A glutamate on one of the target's strands stands out at this site, hydrogen-bonded by three consecutive residues of the starting nanobody's CDR2. The target is a DUF1653 domain-containing protein from the Microgenomates group.

Target sequence: MAETINESVSVNFLFNHLKGTAYPWVIFWRGRRYTITKVGLHHTVRDGRVLFHLYSVTDGTTFFHLRFDTENLSWKLLEISYDNN

Starting nanobody: EVQVVESGGGLVQPGGSLRLSCAASGFTSSGSSIIYGWYRQAPGNQHERVAIILPAGTAYYPDSVKGRFTISRDNAKNTGYLQMNSLKSEDTAVYYCAAWGRRDFDYDYWGQGTQVTVSS

Structure prediction before any mutation:
């Protein structure tokens, strides 16, 4: 199931220059901390002059669909999705 | 086994419309967690992403098609759609659908493509 959120969130982003890897690994949203266990999709969209990065990531139960604004370095949680129990 | 099949391509005059369909099957995730993307490639060019839609309906488009193309989805049918209006000759390309699921993380699930030709 999926839900539109559209909220600003805090993100710990890891860049490892030795491995050439870069990904969000912790999300802080509504007072809770979510540790990312897998990056499913990473992809860019240009809207006008702004390059956005879209990251679809999971903590194992919830799929978080994030947008990174490369101009102002801010993160937004666009949607969440999950399977019902 | 995951499969993606595009349909709806054809020949259309400038200013015309087409609707492409992307039928996805074999995903282990529910249809409401699938991400659909539409890409196109003209001869001699690199592929271009023309739309993406997230599971709850958030959509993005490049400026080249914004306002003319609309991506949508029908979760009950595991199908994505691309409505293309006000078509121009520069929209002539093979259009590919890609689909990606939460538990089926390989977004290399692409169809064979459907030809769209915009010509007088």
């Amino acid at each position: 199931m999926a839900e539109t959120i559209n909220e600003s969130v805090s993100v710990n982003f890891l860049f490892n220059h030795l491995k050439g890897t870069a990904y969000p690994w912790v999300i802080f949203w509504r007072g809770r901390r979510y540790t990312i266990t897998k990056v499913g999709l990473h992809h860019t969209v240009r809207d006008g002059r702004v390059l956005f990065h879209l990251y679809s990531v999971t903590d194992g139960t919830t799929f978080f669909h994030l947008r990174f604004d490369t101009e102002n370095l801010s993160w937004k949680l666009l949607e969440i999705s999950y399977d019902n129990n | 086994e995951v499969q993606v099949v595009e349909s709806g391509g054809g020949l259309v005059q400038p200013g015309g419309s087409l609707r492409l369909s992307c039928a996805a099957s074999g995903f282990t995730s529910s249809g409401s967690s699938i991400i659909y993307g539409w890409y196109r490639q003209a001869p001699g060019n690199q592929h271009e992403r023309v739309a993406i839609i997230l599971p709850a309906g958030t959509a993005y488009y490049p400026d080249s098609v914004k306002g003319r193309f609309t991506i949508s989805r029908d979760n009950a049918k595991n199908t994505g759609y691309l409505q293309m209006n006000s078509l121009k000759s520069e929209d002539t390309a093979v259009y590919y659908c890609a689909a990606w699921g939460r538990r089926d993380f390989d977004y290399d699930y692409w169809g064979q493509g459907t030809q769209v030709t915009v010509s007088s």

That glutamate is Glu79. Numbering runs sequentially along each chain, without an antibody scheme. However plausible, all structures and binding effects here are computed, not measured.

## Candidate 1: position 102

The edit p.Arg102Ile replaces a CDR3 arginine that rests against target Phe63 and forms a salt bridge with Asp83. Swap in isoleucine and the binder ends up weaker in prediction than the start. Ile102 touches target Phe63, Tyr82 and Asp83, but probably cannot make up for the lost charge pair.

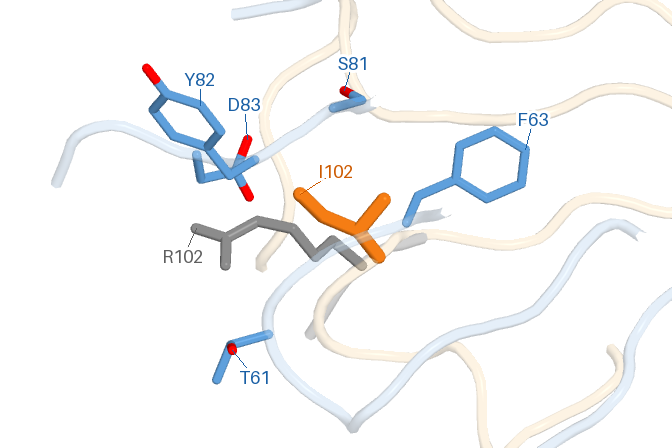
Edit p.Arg102Ile (old side chain gray, new orange) near target Phe63, Tyr82 and Asp83 (blue), with the old binder laid onto the new pose. In every panel, a dashed line is a polar contact in that particular model; only those that persist from model to model count as bonds in the text.

## Candidate 2: positions 54 and 100

Here p.Leu54Arg alters a CDR2 contact with target Leu78 and Glu79, while p.Trp100Gly removes a CDR3 ring from target Leu41. Put simply, the pair is predicted to make this binder stick far less tightly. No reliable pose emerges. Either loss of hydrophobic packing could be responsible.

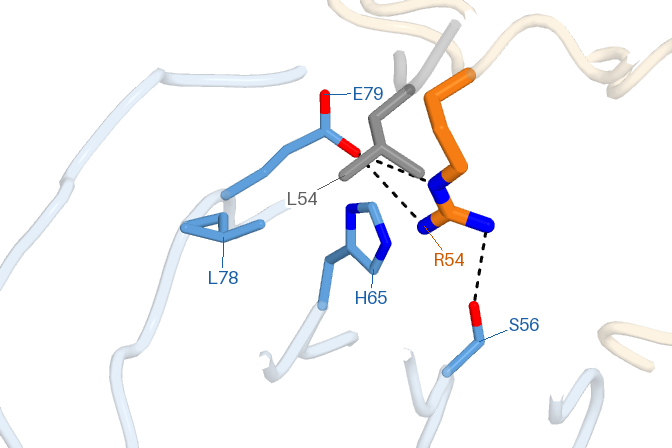
Edit p.Leu54Arg beside target His65, Leu78 and Glu79.

## Candidate 3: positions 56 and 100

This candidate combines p.Ala56Arg and p.Trp100Arg. In CDR2, Ala56 nestles against target Ala2, Glu3 and Glu79, bonding to the last through its backbone; Trp100 covers target Leu41. Predicted binding after these edits: sharply reduced. The complex is too uncertain to describe, and this candidate cannot separate the two arginines.

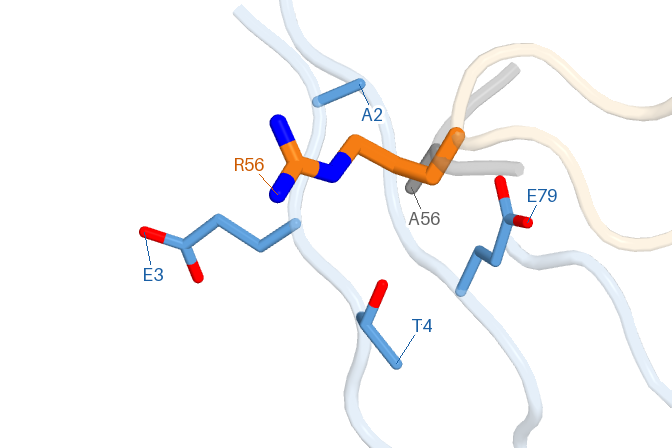
Edit p.Ala56Arg among target Ala2, Glu3, Thr4 and Glu79.

## Candidate 4: positions 30 and 57

In CDR1, p.Ser30Phe changes a residue grazing target Met1 and Asp83; in CDR2, p.Gly57Ile changes one whose backbone bonds to target Glu79. As a result, modelled affinity roughly holds. Phe30 only brushes Asp83 and Ile57 keeps the bond, suggesting that both side chains find room but little to grip.

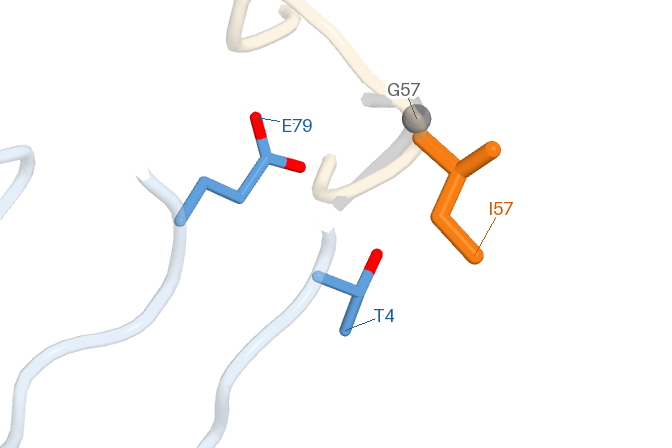
Edit p.Gly57Ile near target Thr4 and Glu79.

## Candidate 5: positions 35 and 60

The edits are p.Ile35Ser, at a CDR1 contact with target Leu41, and p.Tyr60Glu, where a CDR2 ring lies across target Val45, Leu54, Arg67 and Leu78. Swap in both and the binder is expected to end up weaker. Ser35 has no stable partner, while Glu60 touches target Leu54 and pairs with Arg67. Lost nonpolar packing at either position may outweigh the new salt bridge.

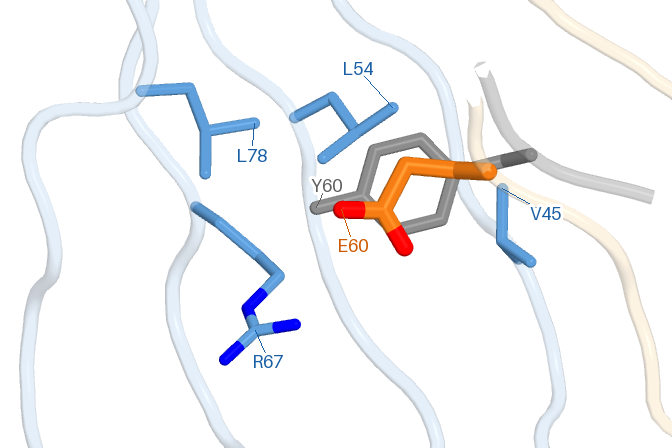
Edit p.Tyr60Glu beside target Val45, Leu54, Arg67 and Leu78.

## Candidate 6: position 107

The edit p.Tyr107Thr shrinks a CDR3 residue with no lasting target contact. Put simply, the binder is predicted to stick much as before. Thr107 also stays unengaged, which probably explains the indifference.

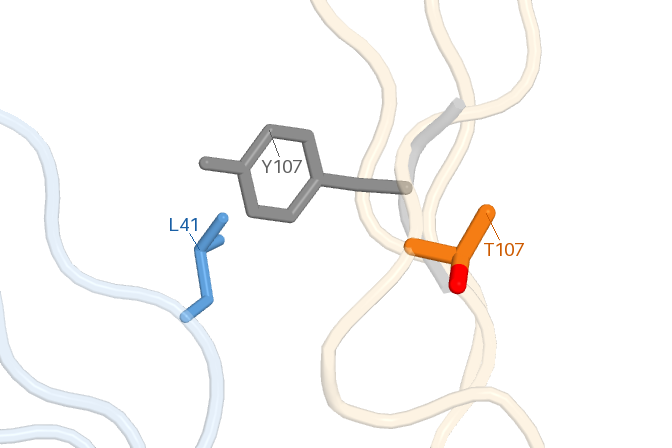
Edit p.Tyr107Thr with target Leu41.

## Candidate 7: position 56

Now p.Ala56Arg comes alone, at the alanine tucked against target Ala2, Glu3 and Glu79. Computed binding after this edit: greatly reduced. Again there is no trustworthy pose, so this edit suffices without the Trp100 change. Arginine may simply be too large, despite the acidic neighbours.

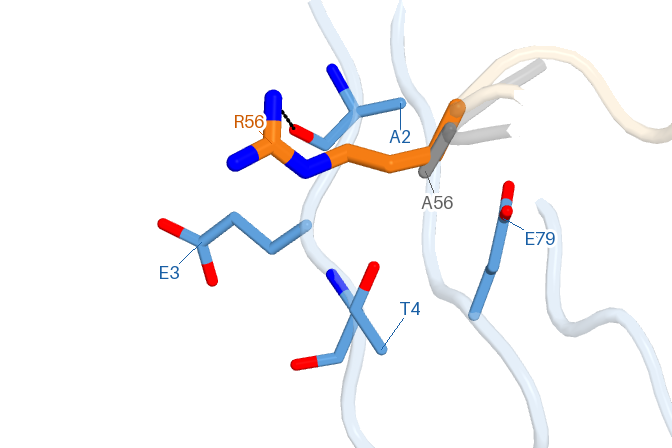
Edit p.Ala56Arg with target Ala2, Glu3, Thr4 and Glu79.

## Candidate 8: position 60

With p.Tyr60Ile, a branched aliphatic chain replaces the ring on target Val45, Leu54, Arg67 and Leu78. As a result, predicted affinity stays about level. Ile60 retains target Val45 and Leu54, suggesting that a smaller hydrophobic group can serve this patch.

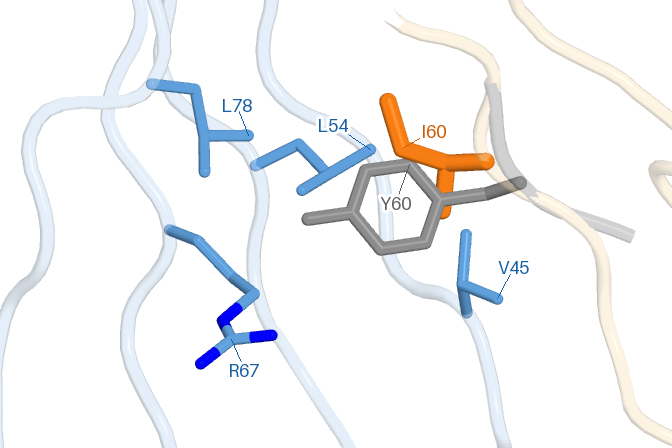
Edit p.Tyr60Ile near target Val45, Leu54, Arg67 and Leu78.

## Candidate 9: positions 33 and 52

In CDR1, p.Ser33Met lengthens a residue that scarcely reaches target Ser81; in CDR2, p.Ile52Leu reshapes a contact with target His43. Swap in the pair and the binder ends up stronger in prediction, replacing the start as the current lead. Met33 spreads over target Phe63, Ser81 and Tyr82, while Leu52 keeps His43. Methionine's reach is a plausible cause, though neither edit is tested alone.

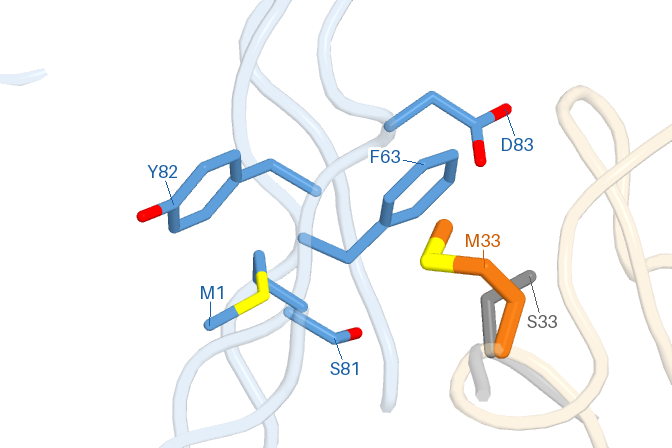
Edit p.Ser33Met beside target Phe63, Ser81 and Tyr82.

## Candidate 10: position 106

The edit p.Asp106Gln neutralizes a CDR3 residue salt-bridged to target Lys38. Put simply, this binder is expected to stick about as tightly as the current lead. Gln106 only skims Lys38, so the bridge seems to contribute little.

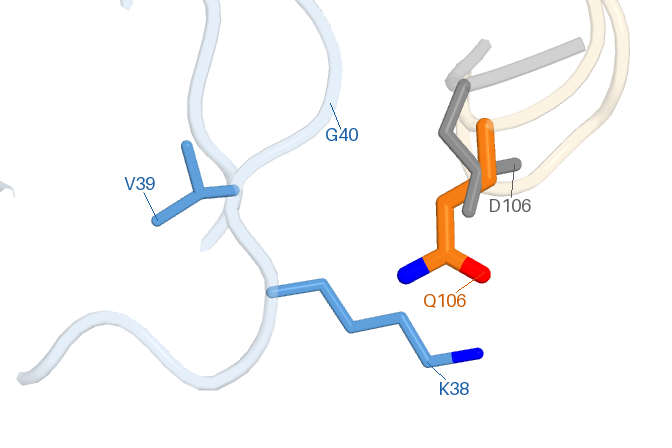
Edit p.Asp106Gln near target Lys38, Val39 and Gly40.

## Candidate 11: position 60

The edit p.Tyr60Phe removes the hydroxyl from a ring now resting on target Val45, Leu54 and Leu78. Predicted binding after this edit: improved, and Phe60 is carried forward. The same three contacts remain, so they do not explain the gain. Perhaps this nonpolar patch prefers a ring with no polar group to desolvate.

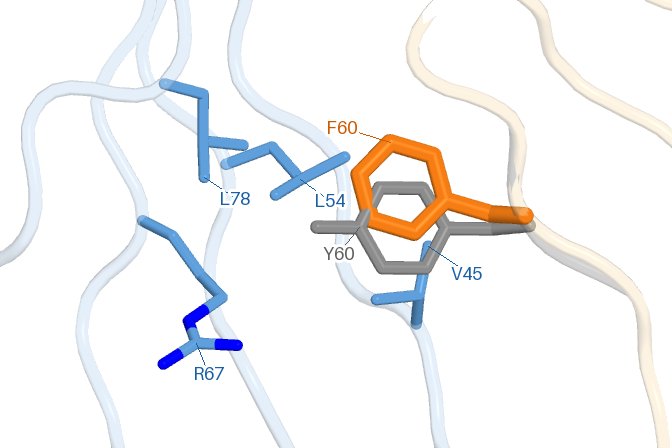
Edit p.Tyr60Phe with target Val45, Leu54 and Leu78.

## Candidate 12: position 56

The edit p.Ala56Lys puts a long, positive chain where alanine meets target Ala2, Glu3 and Glu79. As a result, modelled affinity falls steeply. Lys56 keeps those contacts and the backbone bond and adds target Thr4, so the contacts offer no explanation. Taken with arginine, it suggests that length or positive charge is unwelcome here.

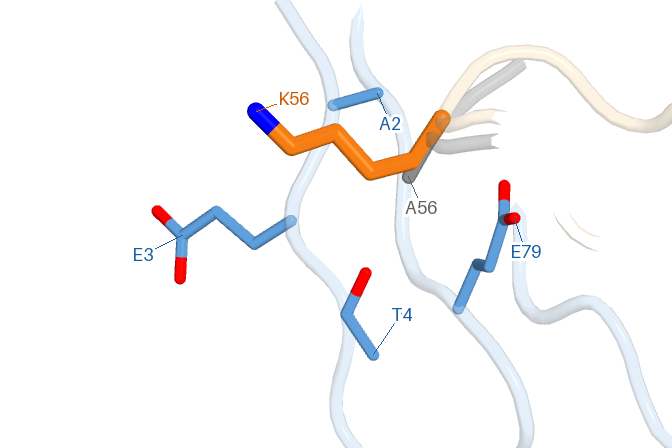
Edit p.Ala56Lys among target Ala2, Glu3, Thr4 and Glu79.

## Candidate 13: position 102

The edit p.Arg102Leu replaces an arginine that, in the current lead, no longer holds any target residue consistently. Swap in leucine and the predicted binder ends up stronger, becoming the current lead. Leu102 settles on target Phe63 and His65, probably adding useful nonpolar burial. The contrast with isoleucine may reflect different branching, or there now being no salt bridge to lose.

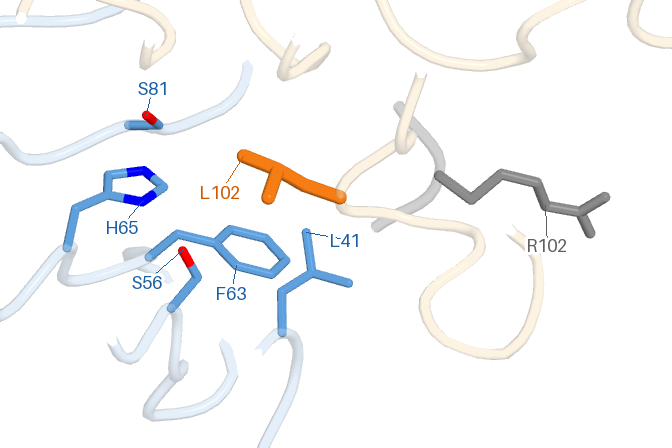
Edit p.Arg102Leu beside target Leu41, Phe63 and His65.

## Candidate 14: positions 106 and 107

Together, p.Asp106Arg and p.Tyr107Lys add positive charge at two CDR3 positions now lacking stable target contacts. Put simply, they make this binder stick more tightly in prediction, and both are kept. Neither new residue engages the target steadily, although binder Met33 gains target Asp83 and binder Ile35 gains target Leu41. The effect may be indirect, through loop shape or overall charge.

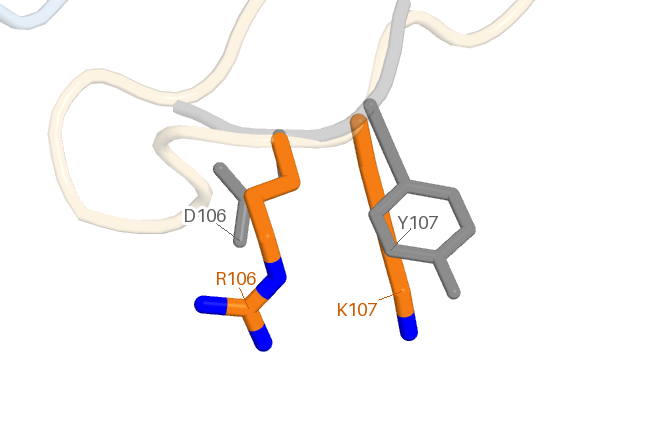
Edits p.Asp106Arg and p.Tyr107Lys, with no target residue close enough to draw.

## Candidate 15: positions 57 and 103

Here p.Gly57Glu alters a backbone partner of target Glu79, and p.Arg103Thr replaces a CDR3 arginine paired with target Asp83. Expected binding after these edits: reduced. Glu57 preserves the backbone bond, while Thr103 merely grazes target Phe63. The lost salt bridge, an acid placed near Glu79, or both could be responsible.

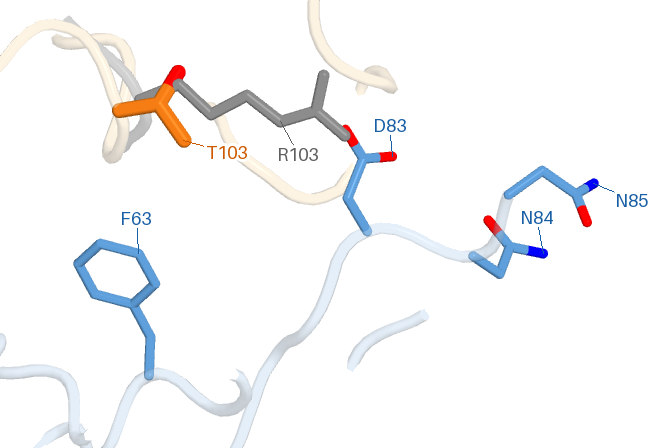
Edit p.Arg103Thr near target Phe63 and Asp83.

## Candidate 16: position 105

The edit p.Phe105Leu removes a CDR3 ring lying against target Lys38, Gly40 and Phe63. As a result, computed affinity is essentially unchanged, and Phe105 stays. Leu105 makes no persistent contact, but binder Arg103 gains a hydrogen bond to the backbone of target Thr61, which may compensate.

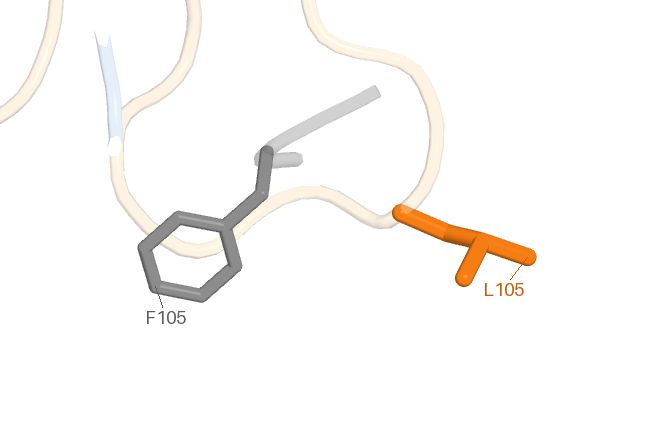
Edit p.Phe105Leu, with the old binder laid onto the new pose and no target residue close enough to draw.

## Candidate 17: positions 102 and 105

The edit p.Leu102Val shortens a side chain touching target Leu41, Phe63 and His65, while p.Phe105Asn makes polar the one on target Lys38, Gly40 and Phe63. Swap in both and the binder is predicted to end up much weaker. No dependable pose results. Thinning two hydrophobic contacts around Phe63 may unseat CDR3, but neither edit is isolated.

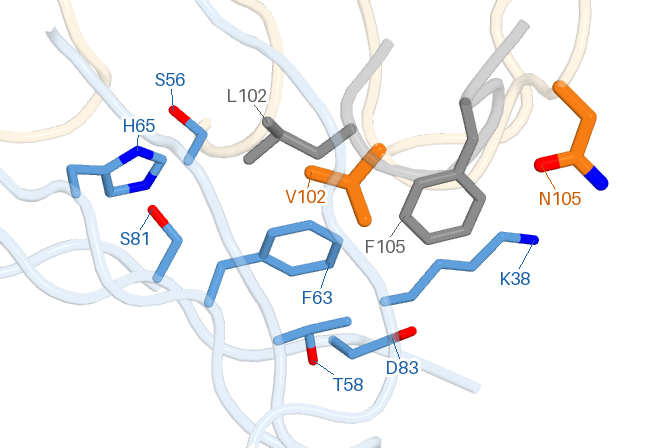
Edits p.Leu102Val and p.Phe105Asn near target Lys38, Phe63 and His65, with the variant laid onto the earlier design's pose.

## What this target wants

The best design is candidate 14, predicted to bind far better than the start. It carries p.Ser33Met, p.Ile52Leu, p.Tyr60Phe, p.Arg102Leu, p.Asp106Arg and p.Tyr107Lys.

Final sequence: EVQVVESGGGLVQPGGSLRLSCAASGFTSSGSMIIYGWYRQAPGNQHERVALILPAGTAFYPDSVKGRFTISRDNAKNTGYLQMNSLKSEDTAVYYCAAWGLRDFRKDYWGQGTQVTVSS

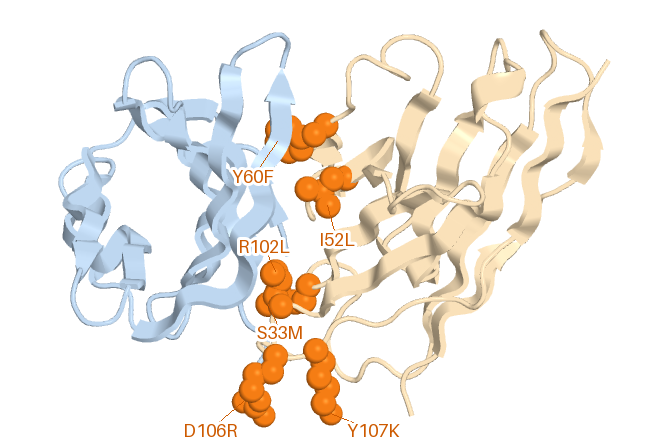
The final complex, with the target pale blue, the binder pale orange and side chains differing from the start as orange spheres.

The predictions favor keeping binder residues 56 to 58 hydrogen-bonded to target Glu79, with alanine at 56. They also favor hydrophobic side chains on two patches: binder Phe60 on target Val45, Leu54 and Leu78, and binder Met33 and Leu102 around target Phe63, although Met33 is only tested alongside Leu52. Binder Ile35, Leu54, Trp100 and Arg103 look worth preserving, and positive residues at 106 and 107 worth including, all on the evidence of paired edits.

They disfavor arginine or lysine at binder position 56, despite the nearby glutamates, and combinations that trade hydrophobic interface residues for smaller or polar ones.